User: A threonine in a strand of the large ribosomal subunit protein bL21 pairs its backbone with a loop of this antibody Fv. What surrounds it?

Target: MFAIIKTSGRQLKVEKDQTIFVEKIDKNEGETITFTDILFINGKIGTPYVENASVTGIIEKQGKAKKIVVYRHNPKSTHKRKLGHRQLFTKVKITELKG

Starting design: VH: EVQLVESGGGLVQPGGSLRLSCAASGFEFRYFPMNWVRQAPGKGLEWVGEIRSKAKSYTTHYAESVKGRFTISRDDSKNSLYLQMNSLKTEDTAVYYCARVLYIYTKAGLYNGGYDPWGQGTTVTVSS VL: DIVMTQTPLSLSVTPGQPASISCKSSQSLERSKGKSYLNWVLQKPGQSPQRLIYEASRRDSGVPDRFSGSGSGTDFTLKISRVEAEDVGVYYCMQSYKGYTFGQGTKLEIK

Structure prediction before any mutation:
Amino acid sequence: MFAIIKTSGRQLKVEKDQTIFVEKIDKNEGETITFTDILFINGKIGTPYVENASVTGIIEKQGKAKKIVVYRHNPKSTHKRKLGHRQLFTKVKITELKG
Amino acid sequence: EVQLVESGGGLVQPGGSLRLSCAASGFEFRYFPMNWVRQAPGKGLEWVGEIRSKAKSYTTHYAESVKGRFTISRDDSKNSLYLQMNSLKTEDTAVYYCARVLYIYTKAGLYNGGYDPWGQGTTVTVSS
Amino acid sequence: DIVMTQTPLSLSVTPGQPASISCKSSQSLERSKGKSYLNWVLQKPGQSPQRLIYEASRRDSGVPDRFSGSGSGTDFTLKISRVEAEDVGVYYCMQSYKGYTFGQGTKLEIK
Repeated sequence: MFAIIKTSGRQLKVEKDQTIFVEKIDKNEGETITFTDILFINGKIGTPYVENASVTGIIEKQGKAKKIVVYRHNPKSTHKRKLGHRQLFTKVKITELKG
Repeated sequence: EVQLVESGGGLVQPGGSLRLSCAASGFEFRYFPMNWVRQAPGKGLEWVGEIRSKAKSYTTHYAESVKGRFTISRDDSKNSLYLQMNSLKTEDTAVYYCARVLYIYTKAGLYNGGYDPWGQGTTVTVSS
Repeated sequence: DIVMTQTPLSLSVTPGQPASISCKSSQSLERSKGKSYLNWVLQKPGQSPQRLIYEASRRDSGVPDRFSGSGSGTDFTLKISRVEAEDVGVYYCMQSYKGYTFGQGTKLEIK
């Protein structure tokens, strides 16, 4: 059983026990959240959302994404240049799908 | 599959004590805030108190009517929620429910989505 | 303390007819536009309470589409478009914005 959720402007396929990465949610590690913007679950297609559906997860980590490294292709150099911004993310383990 | 089952209700004299339990199954209990809610005979629902998860340091909050007399605790290793009731009054006579709190995240942000599920309830009668 | 007030406290409805229950809060239940911390709970005879509606208008899993919730701020409504015999019970509104408080309940009966 899987669902497709919409969060942070993205569509994510999710299954029980899967880990996903979303834009920062303002909650502590070890707290739970439930997503209700469900585009698809168990054969049901939302218009735009499936009304009777939800996906619950546990926040495992609040962190910064890997720096976006802008590589200048310099054939004489073996070192990468770091020109970076780091986006805040929330690591979520999916524990419950309902629909 | 997600289930809450209360136990420990019974008949007790005014001034007595009683300990209620709530057994959780079908979900990872340790991560969820839990509440106790009661219903006196022929009356509506009344919030009793809340215990937060380990991530919120197991912080508790109580309705004024029970503060100082009731203590909520939990044992995450046993998937169990407890309500210790001391100095019981006839006004405490009720069916006691445990309930799981869900926090909902949508495009509009995060909010407290109330209780899902509720337990079946256990009856406490306080009388001479 | 947020006080929740339901009207009516009792309803008697012929099967197939609509029903409407009002819930008013003493404070706004809206933190930002489009999100209200208002829940509807149904307690059928002899059963424990169960969640019916959350976020003022979202039906819980397994709730028929004849149930609809609406409202914002301090004024909320639960409507049943066509009441069926299985809809009997006591309906409570509940706020989850600051603590948890319930309305007095509305008993729905079939004529």

Expert: That is target T34, hydrogen-bonded to CDR-H3. Nearby on the target lie hydrophobic I25 and F35, and the wider site includes charged K27, E31, E96 and K98. Binder residues carry VH or VL, numbered sequentially along each chain. All structures and binding effects here are computed, with no experiment behind them. Each step is compared with the reference, the best design so far.

User: Take VH Y105W/VL S61W. In CDR-H3, the tyrosine lies against target I25 and F35 and pairs backbones with T34, while the CDR-L2 serine meets target K98. Would this be a step backward?

Expert: No, the prediction is more like standing still, so the start remains the reference. VH W105 keeps those contacts and adds target I33, and VL W61 reaches target K98 and G99. The extra bulk apparently buys nothing overall.

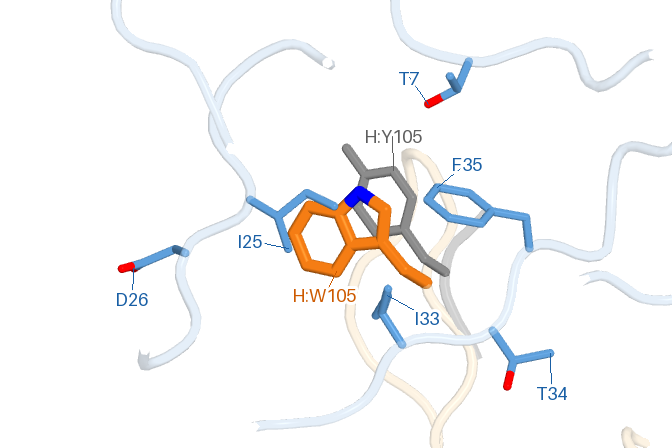
VH Y105W near target I25, I33 and F35, with the old side chain gray, the new one orange and target residues blue. These views use one predicted model apiece and draw its polar contacts as dashes; the text goes by what most predictions agree on, which may be fewer bonds.

User: VH Y31 in CDR-H1 rests on target G30 and I58, and VH L110 in CDR-H3 on target K27. So if I introduce VH Y31V/L110E, does binding go down?

Expert: Yes, it is predicted to drop. The model cannot place this variant reliably, so its contacts are unknown and neither substitution can be singled out.

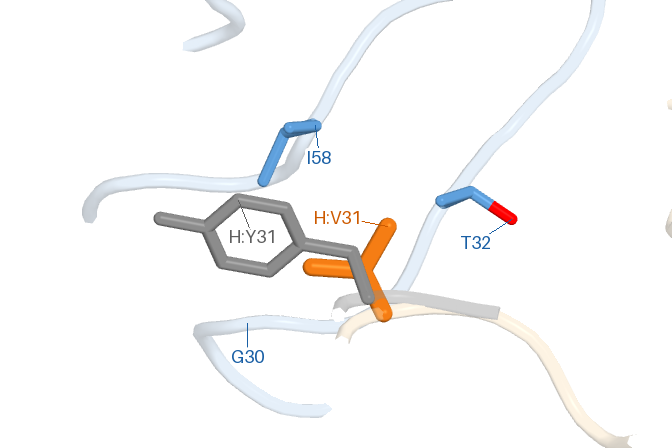
VH Y31V near target G30, T32 and I58.

User: VH K56 in CDR-H2 touches target E31, and VH Y103 in CDR-H3 pairs backbones with target T34. Is VH K56R/Y103S expected to be affinity-enhancing or affinity-reducing?

Expert: Expected to be enhancing, and both enter the reference. VH R56 forms a salt bridge with target E31. VH S103 keeps the backbone pairing and hydrogen-bonds to target K27. Either new polar contact might outweigh the loss of a salt bridge between VH E28 and target K93.

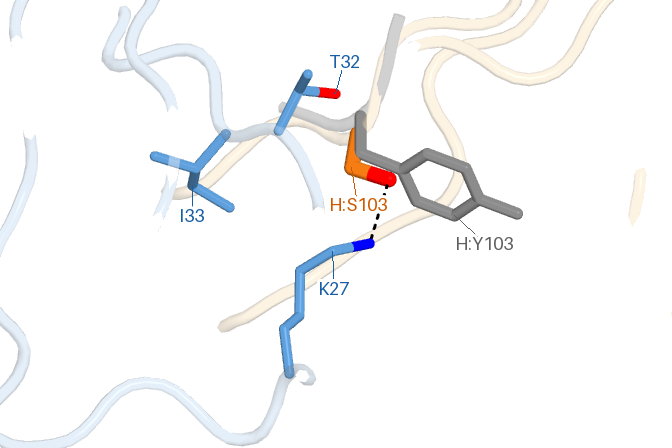
VH Y103S near target K27, T32 and I33.

User: VH I104 contacts target T34 and T36, while VH Y105 covers target I25, I33 and F35. State how VH I104V/Y105G alters the interaction.

Expert: The predicted interaction is greatly diminished. Valine keeps the isoleucine's partners, but glycine only grazes target I33 and T34 and loses its backbone bond. Uncovering the hydrophobic patch is the likelier cause, though the pair does not isolate it.

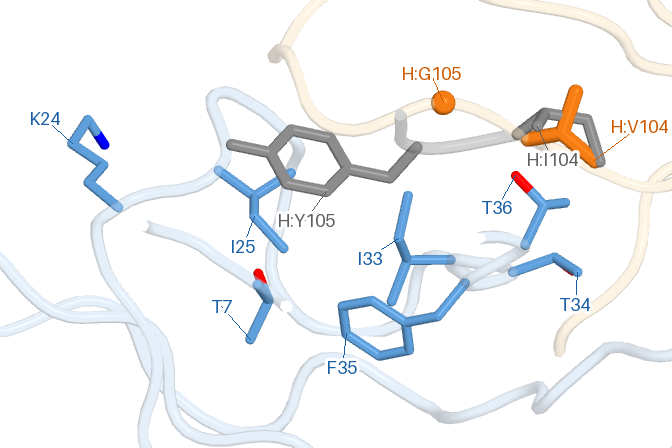
VH I104V/Y105G near target I25, I33, T34, F35 and T36.

User: Return to VH Y31, against target G30 and I58. Gain, loss or no change from VH Y31W?

Expert: A predicted loss. Tryptophan keeps target I58 and reaches T32 and T95, but leaves G30. The larger ring may fit poorly beside that glycine.

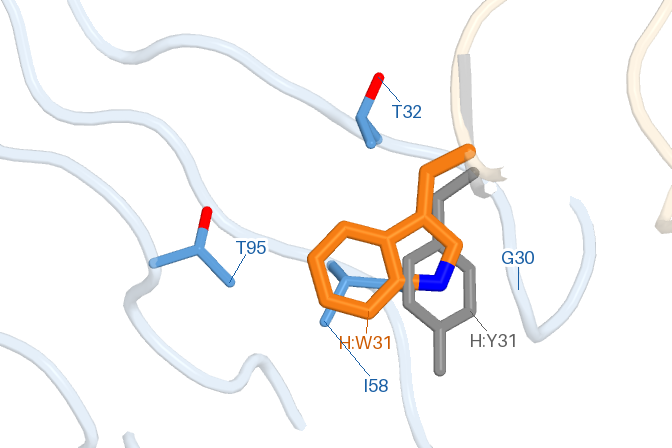
VH Y31W near target G30, T32, I58 and T95.

User: VH F32 in CDR-H1 sits on target T32 and T56, and VH L110 now meets target I25, K27 and I33. Would VH F32W/L110M be a step backward?

Expert: Yes, modelled binding worsens. Tryptophan retains both threonines, while methionine loses target I25. Either the bulkier ring or the more flexible chain could be responsible.

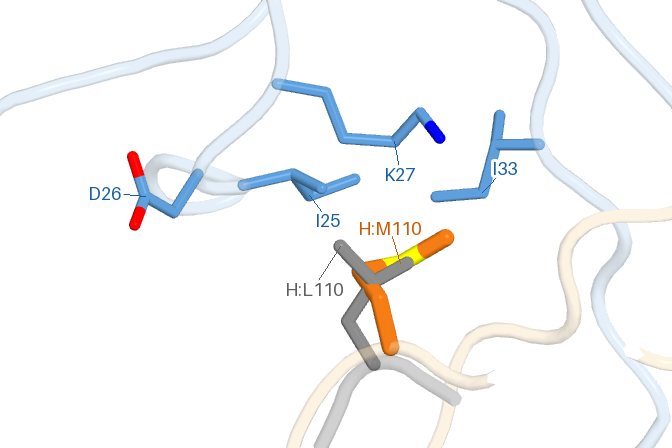
VH L110M near target I25, D26, K27 and I33.

User: VH R100 in CDR-H3 forms a salt bridge with target E96. If I introduce VH R100N, does binding go down?

Expert: Yes, it is predicted to drop sharply. No dependable bound structure emerges, but short, neutral asparagine presumably cannot replace the charge pair.

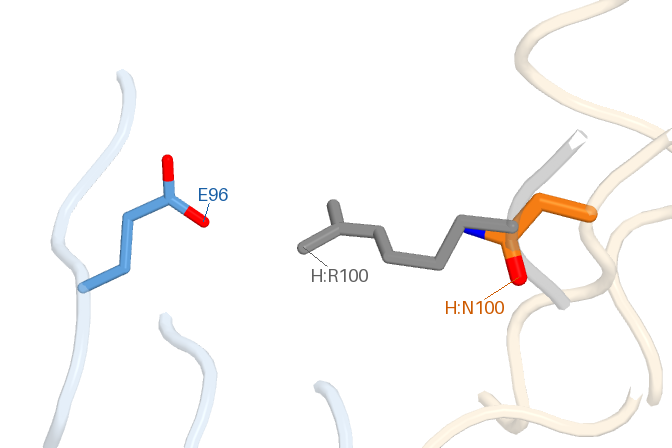
VH R100N near target E96.

User: Is VH F32Y, which adds a hydroxyl to the ring on target T32 and T56, expected to enhance or reduce affinity?

Expert: It is expected to reduce it. Tyrosine keeps target T32 but loses T56, perhaps because accommodating the hydroxyl shifts the ring.

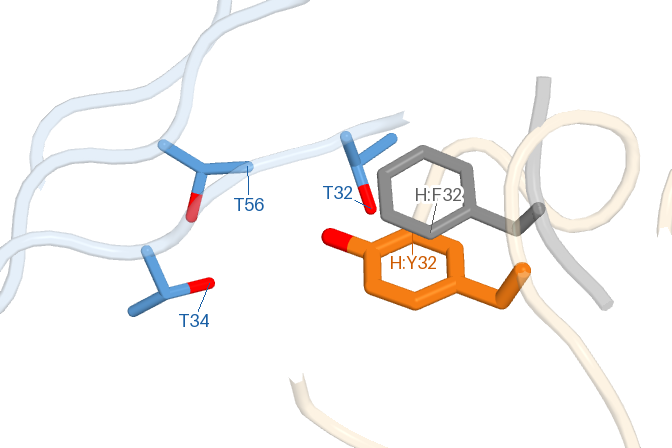
VH F32Y near target T32, T34 and T56.

User: State how VH R100Y, replacing the arginine paired with target E96, alters the interaction.

Expert: It is greatly diminished in the prediction, and the binder's placement is uncertain. A large neutral residue fails as the small one does, which suggests that charge matters.

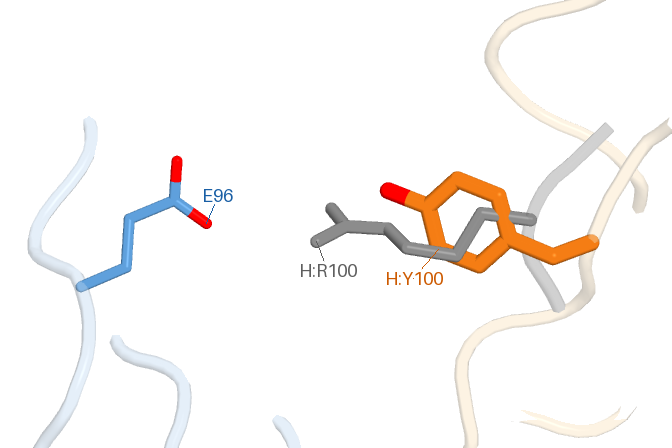
VH R100Y near target E96.

User: Gain, loss or no change from VH F32P, at the ring spanning target T32 and T56?

Expert: A large predicted loss, with no trustworthy geometry to inspect. Proline removes the aromatic surface and restricts the backbone, so it may also distort CDR-H1.

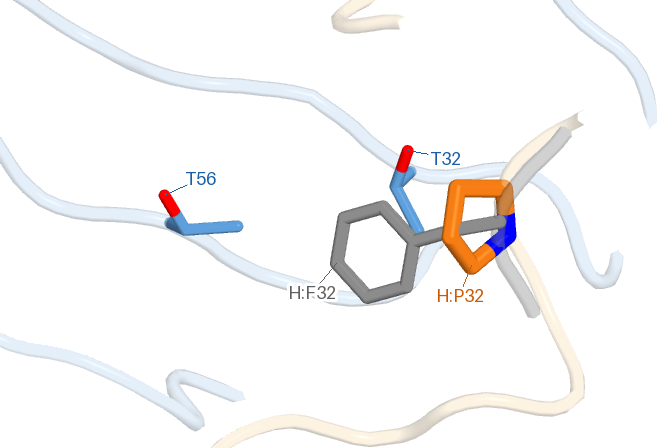
VH F32P laid onto the reference's pose, near target T32 and T56.

User: VH S53 in CDR-H2 just brushes target G30, and VH R100 pairs with target E96. Would VH S53L/R100D set the binder back?

Expert: Yes, predicted binding worsens greatly, and the model settles on no clear arrangement. Aspartate would plausibly repel target E96. The leucine's share is unknown.

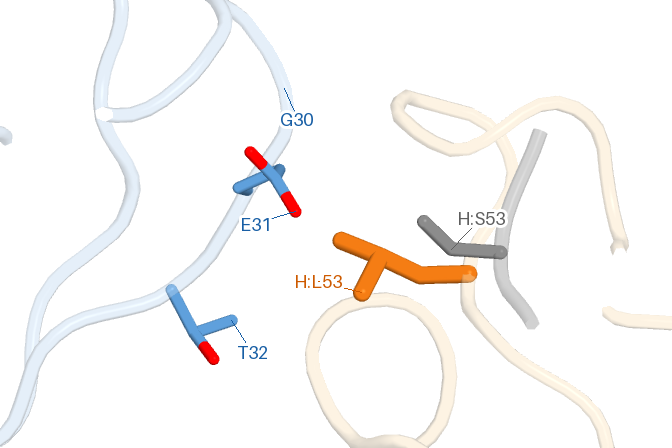
VH S53L laid onto the reference's pose, near target G30, E31 and T32.

User: VH Y31 touches target G30 and I58, and VH S103 bonds to target K27 and T34. So with VH Y31F/S103G, does binding go down?

Expert: Yes, computed binding drops steeply, leaving the contacts uncertain. Each substitution removes a hydroxyl, and glycine may also loosen CDR-H3, but their effects cannot be separated.

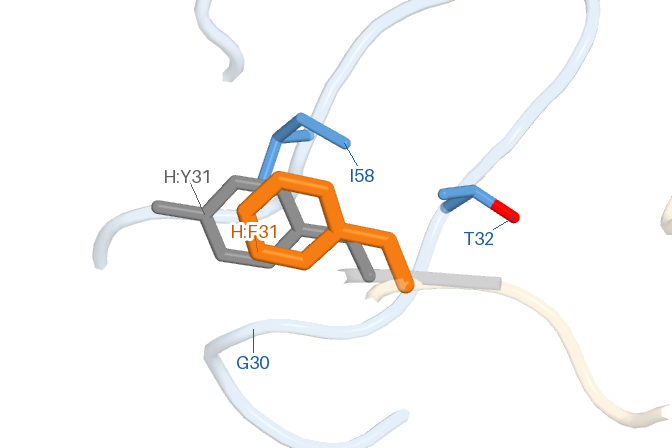
VH Y31F near target G30, T32 and I58.

User: VH Y31H/VL R59H changes that same tyrosine on target G30 and I58, plus a CDR-L2 arginine that now only skims target E51. Is it expected to be enhancing or reducing?

Expert: Expected to be enhancing, and both join the reference. VH H31 keeps the tyrosine's partners and hydrogen-bonds to the backbone of target G30. VL H59 hydrogen-bonds to target E51, although acidic VL D65 also comes near that glutamate. Either histidine could supply the gain.

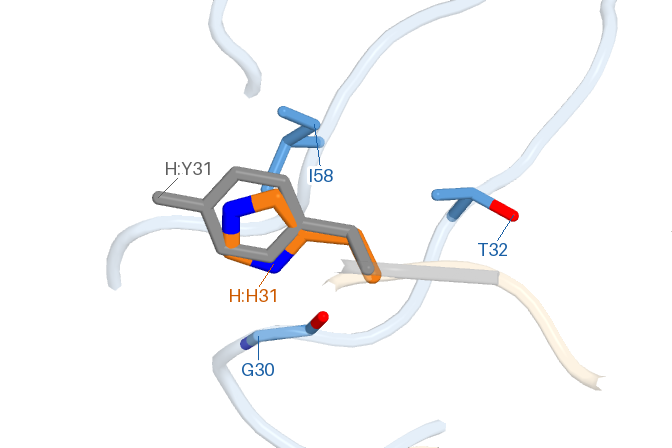
VH Y31H near target G30, T32 and I58.

User: VH L110 lies against target I25, D26, K27 and I33. State how VH L110I alters the interaction.

Expert: The modelled interaction is enhanced, and isoleucine is carried forward. It touches the same residues, and VH K107 loses a backbone hydrogen bond with target D37, so the contacts do not explain the gain. Branching nearer the backbone may fit better.

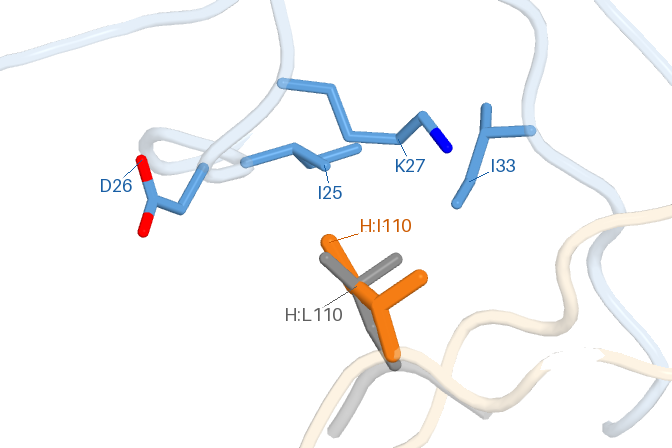
VH L110I near target I25, D26, K27 and I33.

User: VH T106 in CDR-H3 has no lasting contact with the target. Gain, loss or no change from VH T106H?

Expert: A predicted gain, making this the reference. Histidine only grazes target T36, which VH I104 stops touching. That exchange offers no clear explanation.

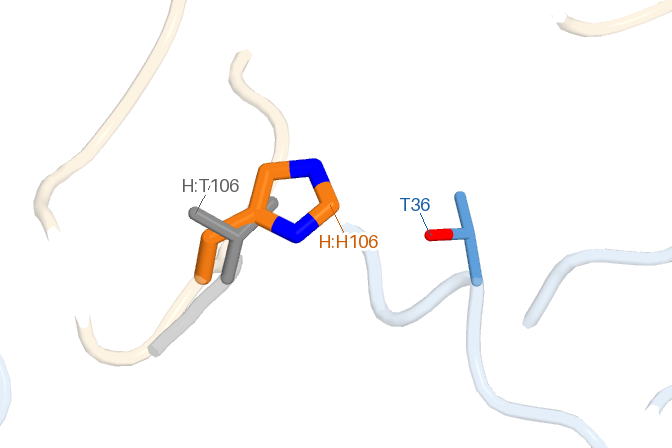
VH T106H near target T36.

User: VH E28 in CDR-H1 now rests on target I58. VL R58 in CDR-L2 lies against target T36 and hydrogen-bonds to its backbone. Would VH E28V/VL R58Q be a step backward?

Expert: Yes, predicted binding worsens. Valine meets target T95, while glutamine finds no steady partner. Elsewhere, VH A55 loses its bond to target N28, and VL D60 its salt bridge with target K98. These losses may outweigh VH I104 regaining target T36, VH H106 bonding to target D37, and VL R51 parting from like-charged target K98.

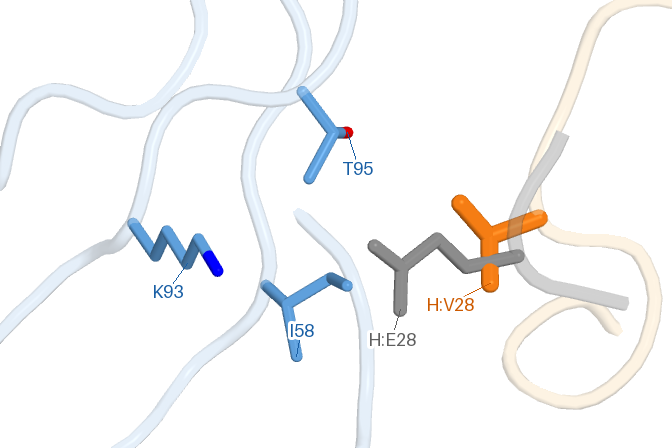
VH E28V near target I58, K93 and T95.

User: Which design ranks highest overall?

Expert: The one carrying VH Y31H/K56R/Y103S/T106H/L110I and VL R59H, which is predicted to bind far better than the start.

Final design: VH: EVQLVESGGGLVQPGGSLRLSCAASGFEFRHFPMNWVRQAPGKGLEWVGEIRSKARSYTTHYAESVKGRFTISRDDSKNSLYLQMNSLKTEDTAVYYCARVLSIYHKAGIYNGGYDPWGQGTTVTVSS VL: DIVMTQTPLSLSVTPGQPASISCKSSQSLERSKGKSYLNWVLQKPGQSPQRLIYEASRHDSGVPDRFSGSGSGTDFTLKISRVEAEDVGVYYCMQSYKGYTFGQGTKLEIK

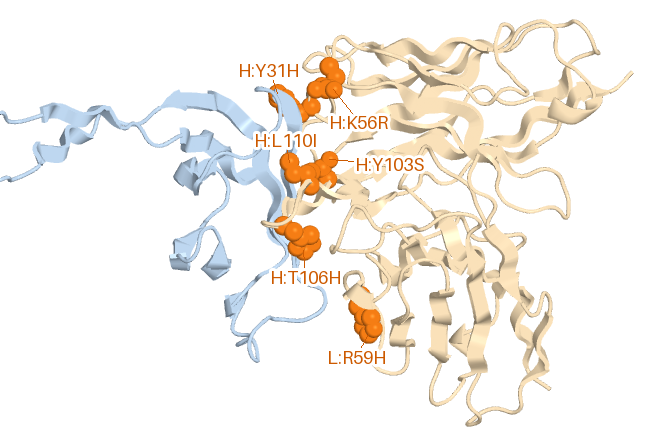
The whole final complex, with the target pale blue, the binder pale orange and side chains that differ from the start as orange spheres.

User: What does this target want from a binder?

Expert: The predictions favor a CDR-H3 that pairs backbones with target T34 through VH S103 and Y105, with the serine also bonding to target K27. They favor an aromatic ring at VH 105 over target I25, I33 and F35, isoleucine at VH 110, and arginine at VH 100 opposite target E96. Histidine at VH 106 helps for unclear reasons.

In CDR-H1, they favor phenylalanine at VH 32 across target T32 and T56. VH H31, VH R56, VH S103 and VL H59 are supported only as members of pairs. At the rim, VH D116 and VL D60 pair with target K98, and VL R58 holds target T36.

The predictions argue against removing the positive charge at VH 100, putting proline at VH 32 or enlarging the rings at VH 31 and 32. Less directly, they also argue against glycine at VH 103 or 105.